# Fitting a minibinder around a phenylalanine on AP complex subunit sigma

One phenylalanine stood out at the modelled binding site on AP complex subunit sigma from Agaricomycetes. It projected from a target helix into a cradle between the first and third helices of a 72-residue minibinder.

Target sequence: MIHAVLIFNTSGVARLTKFYTPLHQSSQTLVQKIFSLIHSRPAGLCNFLDAPELEAFLGPKDEVGERWQVVYRNYATLYFVFIVDGAESELGILDLIQVLVECLDRAFENVCELDLVFHFDEVHHILAEIIQGGLVLETNVEEIDASGM

Starting binder sequence: SLAAQKRRLKRQAEQYFELMGMSANEVLDALTILEEEAANRTGLSPERAIENELIKEILKEFRVEYAAIAAQ

That residue, F118, formed a hydrophobic patch with the target's L114, V117 and F120, bordered by acidic E109, E113, D115 and D121 and by basic R15. A script chose substitutions, and each variant was compared with the incumbent, the best design up to that point. All structures and binding effects were computed, and only experiments could confirm them.

## 1. E26→G

The binder's E26, in helix 2, only grazed target Q28. E26→G was expected to leave the complex about as strong, so the starting design remained the incumbent. Glycine made no lasting contact, and there had probably been little to lose.

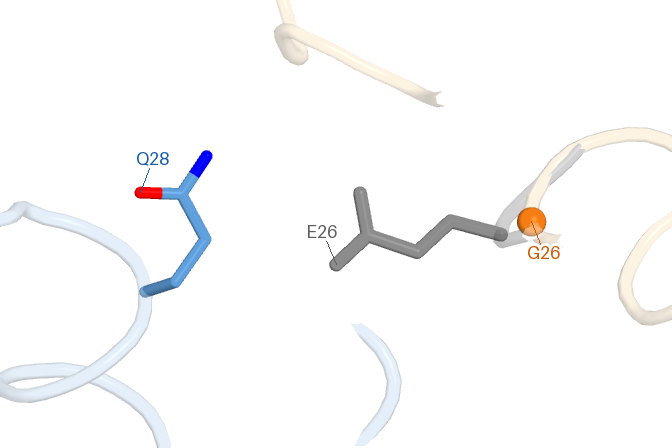
E26→G beside target Q28, with the old side chain in gray, the new one in orange and the target in blue. Only one of the repeated predictions is pictured each time, with dashes for its possible hydrogen bonds; the description keeps to bonds found in a majority of the models.

## 2. M20→Y and E37→Y

Binder M20, in helix 1, rested against target A14, R15 and L16. E37, in helix 2, lay along target C112, E113 and L114, hydrogen-bonding to the backbone of the last two. The variant's predicted affinity was roughly maintained, and neither substitution was kept.

Y20 met target L16 and T17, bonding to the T17 backbone. Y37 still touched E113 and L114 and hydrogen-bonded to target T77 and E113. The new interactions may simply have balanced those lost.

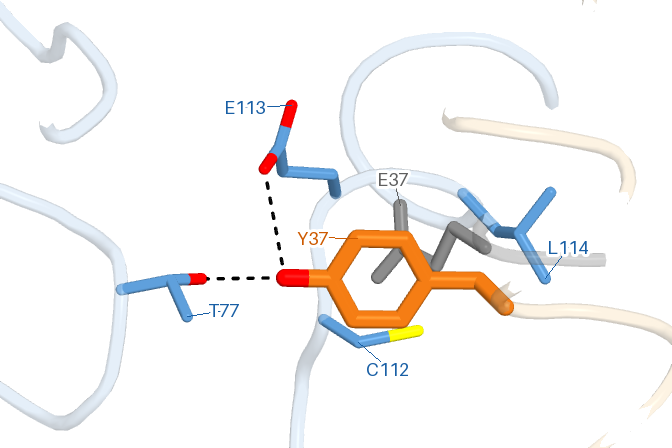
E37→Y with target T77, C112, E113 and L114.

## 3. A30→L and E37→D

In binder helix 2, A30 barely reached target R15, while E37 held its negative charge near target E113. With the incumbent as the baseline, the pair raised predicted affinity, and both substitutions were carried forward.

L30 brushed target R15 and V117. D37 still touched L114 and remained near E113, but lacked glutamate's backbone bonds. Elsewhere, binder Q12 gained contact with target F120, and binder Y16 reached L116 and moved its backbone bond from A14 to R15. The binder may have settled more snugly overall, though neither substitution could be credited alone.

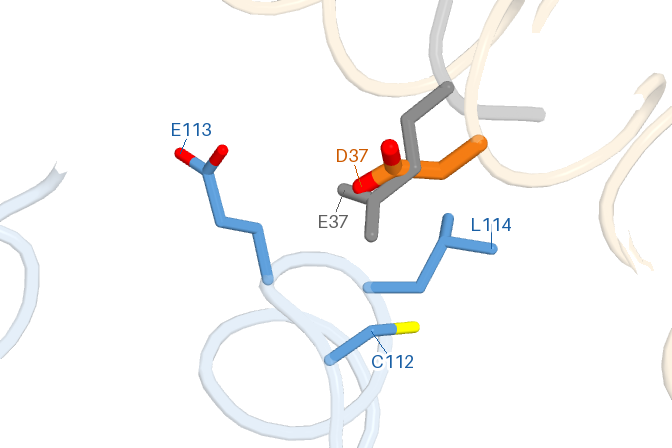
E37→D with target C112, E113 and L114.

## 4. Q12→I and L34→Y

Binder Q12, in helix 1, touched target F118, F120 and D121, hydrogen-bonding to the last two. L34, in helix 2, covered target E113, L114 and V117. The variant was predicted to bind less strongly and was set aside.

I12 kept the aromatic contacts, but its hydrocarbon side chain could not form hydrogen bonds. Y34 retained leucine's partners. Lost bonds or an awkwardly bulky ring could have outweighed a new salt bridge from binder R8 to D121.

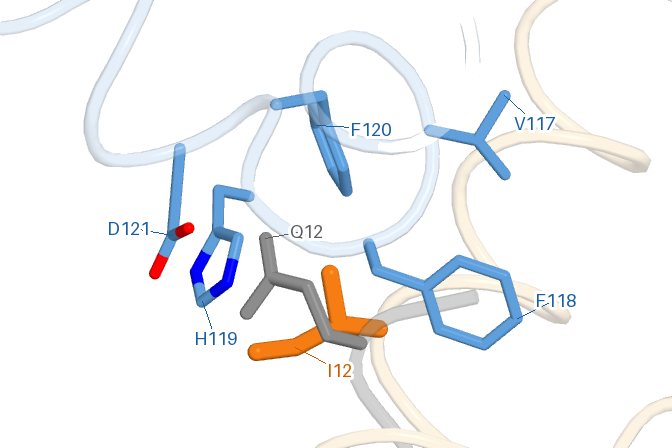
Q12→I with target F118, F120 and D121.

## 5. M20→V and S45→E

In the incumbent, M20 touched target A14, and loop residue S45 hydrogen-bonded to target E109. These substitutions were expected to weaken the complex and were dropped.

V20 had no stable partner, while E45 lost serine's bonds and placed one carboxylate beside another. Either change could have hurt, even though binder R48 gained a salt bridge to E109.

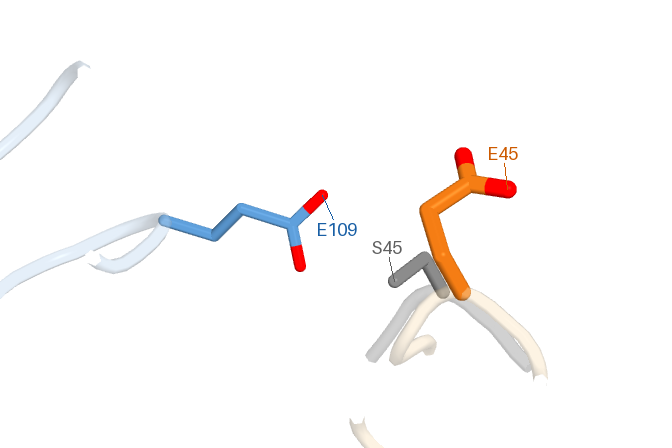
S45→E with target E109.

## 6. R48→V

Binder R48, in helix 3, lay against target F108 and E109, bonded to the F108 backbone and formed a salt bridge with D115. The R48→V variant's computed affinity held about level, and the incumbent stayed.

Valine retained only the E109 contact, so the contacts did not explain this tolerance. Exposed polar interactions can contribute little because water competes for both partners.

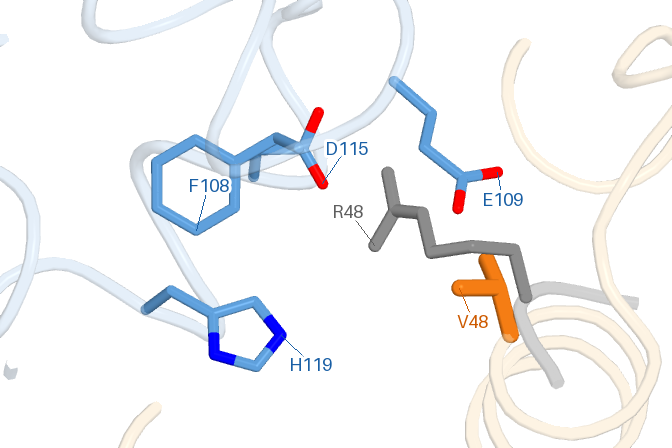
R48→V with target F108, E109, D115 and H119.

## 7. M20→V

This time binder M20, which touched target A14, was changed alone. Relative to the incumbent, M20→V lowered predicted affinity, so methionine stayed.

Valine again made no steady contact, and binder Y16 lost target L116 while binder Q12 lost its bond to the D121 backbone. A short, branched side chain probably lacked the reach, and may have suited the helix less well. This substitution could therefore have accounted for variant 5's result without S45→E.

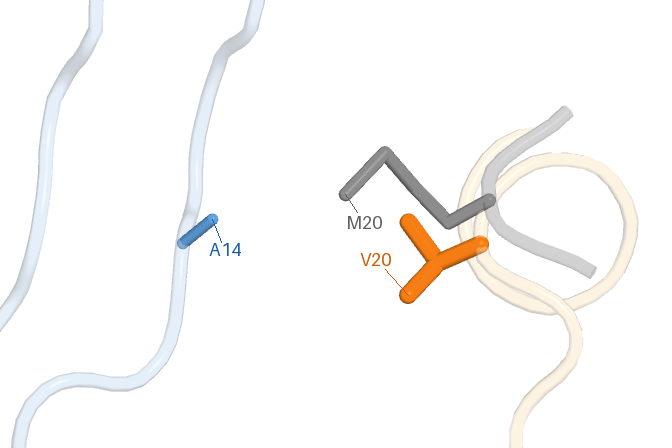
M20→V with target A14.

## 8. Q12→L and L34→E

Binder Q12 supplied hydrogen bonds to target F120 and D121, and L34 sat on target E113, L114 and V117. The variant was predicted to bind far less strongly and was discarded.

It could not be placed reliably on the target, so no new contacts could be read. Plausibly, glutamate brought a charge onto a hydrophobic surface beside acidic E113, while leucine removed glutamine's bonds. Their effects could not be separated.

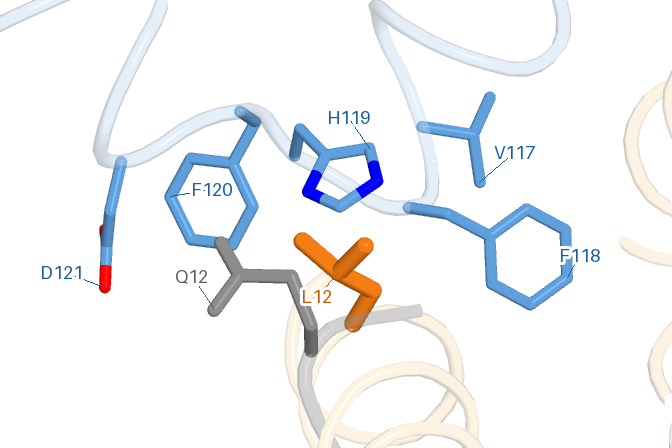
Q12→L, overlaid on the incumbent's pose, with target F118, F120 and D121.

## 9. L34→F and I58→Y

Binder L34 contacted target E113, L114 and V117, while I58, in helix 3, helped cradle F118. The two aromatic substitutions were expected to loosen the complex, and neither was retained.

F34 kept the same partners, but Y58 scarcely met F118, and binder Y16 and D37 lost target L116 and L114, respectively. One or both rings may have been too bulky for close packing.

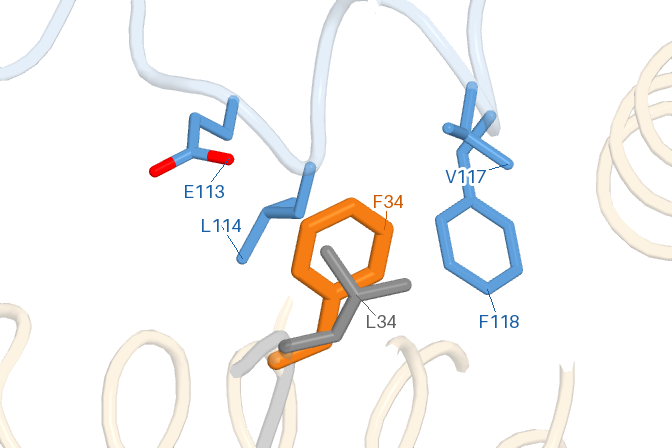
L34→F with target E113, L114, V117 and F118.

## 10. Y16→M

Binder Y16, in helix 1, lay among target R15, L116, V117 and F120 and bonded to the R15 backbone. The variant's modelled affinity was essentially maintained, and tyrosine stayed.

Methionine gave up the bond and L116 but kept the other partners, while binder F17 reached V117. Hydrophobic coverage, helped by neighbours, apparently made up for the missing hydroxyl.

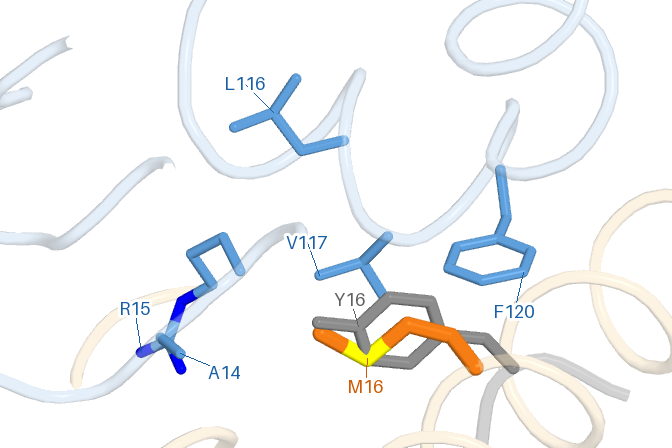
Y16→M with target R15, L116, V117 and F120.

## 11. A13→I

Binder A13, in helix 1, sat against target F118. A13→I kept predicted affinity near the incumbent's and was not adopted.

Isoleucine also reached target V117, but binder Y16 lost L116 and binder F62 lost F118. The extra bulk seemed to redistribute packing without improving it.

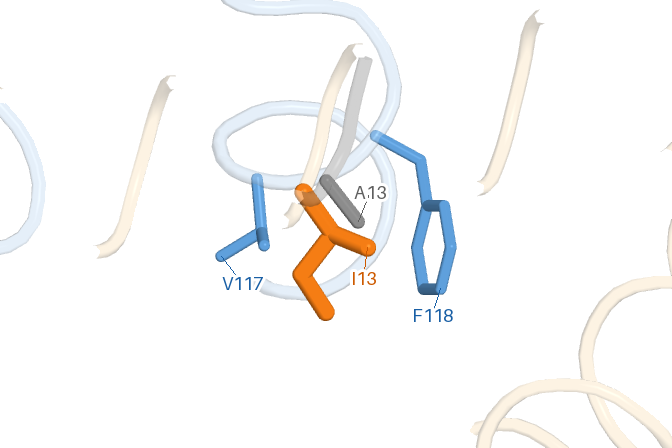
A13→I with target V117 and F118.

## 12. Q12→K

Binder Q12 touched target F118 and hydrogen-bonded to F120 and D121. The Q12→K variant was predicted to bind more strongly and became the incumbent.

Lysine traded those interactions for a salt bridge with D121. Farther away, binder L30 settled onto target V117, I33 met target E113, and R41 bonded to the target's N110 backbone. Charge pairing probably helped, along with these adjustments. Glutamine's bonds thus appeared replaceable when the substitute offered D121 something that isoleucine and leucine could not.

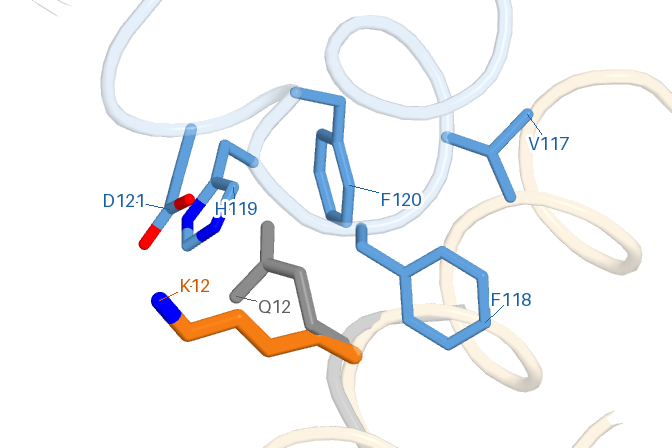
Q12→K with target F118, F120 and D121.

## 13. L9→Y

Binder L9, in helix 1, leaned on target F118. L9→Y was expected to make little difference to the complex, and leucine was retained.

Tyrosine also met F118, although binder R41 lost its bond to N110. Either side chain apparently supplied enough nonpolar surface.

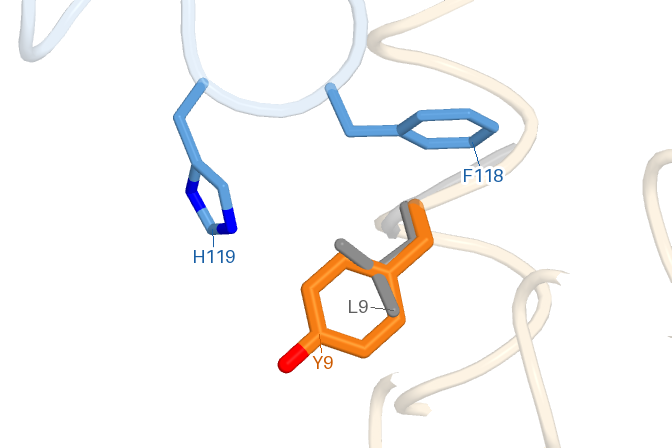
L9→Y with target F118 and H119.

## 14. I55→M

Binder I55, in helix 3, spanned target L114 and F118. The variant's predicted affinity remained about the same, leaving the incumbent in place.

Methionine kept both partners, though binder D37 lost contact with L114. Its flexible hydrophobic chain probably filled much the same space.

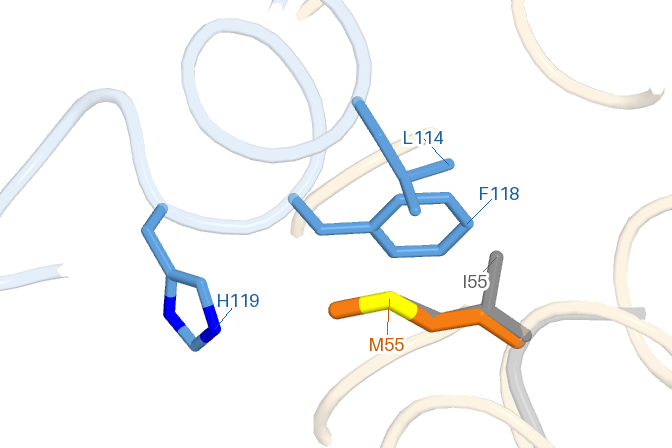
I55→M with target L114, F118 and H119.

## 15. L30→K

Binder L30 rested on target V117. Against the incumbent, L30→K sharply lowered predicted affinity and was rejected.

Lysine lay against target R15 instead, bringing two positive charges together. Along helix 2, I33 lost target E113, and D37 lost target C112 and a bond to the L114 backbone. Repulsion and lost hydrophobic contact probably unsettled this helix.

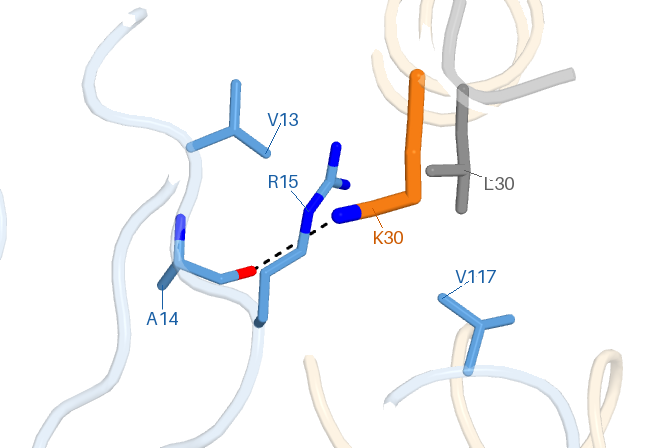
L30→K with target V13, A14, R15 and V117.

## 16. R41→Y and S45→N

In the binder's loop, R41 bonded to the backbone of target F108 and N110 and paired with D115, while S45 bonded to E109. The variant was predicted to bind about as strongly, and neither substitution was kept.

Y41 hydrogen-bonded to E109, as did the backbone of binder L44 and N45. The loop seemed to exchange one workable polar network for another.

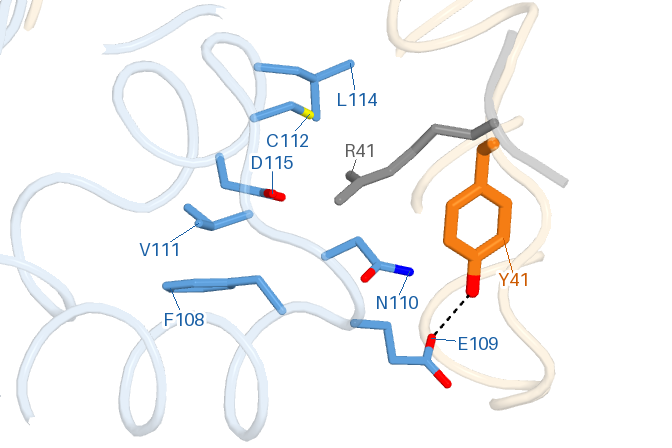
R41→Y with target F108, E109, N110 and D115.

## The resulting design and what the predictions favored

The best design was variant 12, carrying Q12→K, A30→L and E37→D. It was predicted to bind far better than the start, with a confidently modelled interface.

Final binder sequence: SLAAQKRRLKRKAEQYFELMGMSANEVLDLLTILEEDAANRTGLSPERAIENELIKEILKEFRVEYAAIAAQ

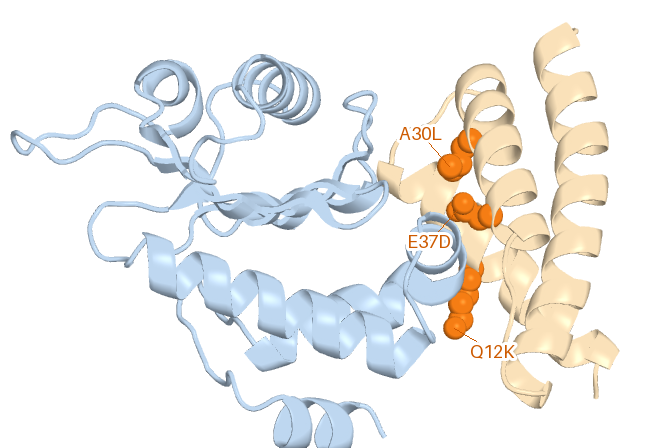
The final complex, with the target in pale blue, the binder in pale orange and side chains that differ from the start as orange spheres.

The predictions favored a close-fitting hydrophobic centre. Binder L9, A13, I55, I58 and L59 surrounded target F118, L30 and L34 covered the surface around V117, and Y16 and L19 met F120. Positions 9, 13, 16 and 55 each tolerated another largely nonpolar side chain, while position 20 seemed to need a long one, such as methionine, to reach the target near A14.

At the rim, they favored lysine at binder position 12, facing target D121, and aspartate at 37 in combination with leucine at 30. Binder positions 41, 45 and 48, near target E109 and D115, allowed some variation. The clearest things to avoid were a positive charge at binder position 30, beside target R15, and valine at 20. Paired substitutions also argued, less conclusively, against acidic or aromatic residues at 34, tyrosine at 58 and purely hydrophobic residues at 12.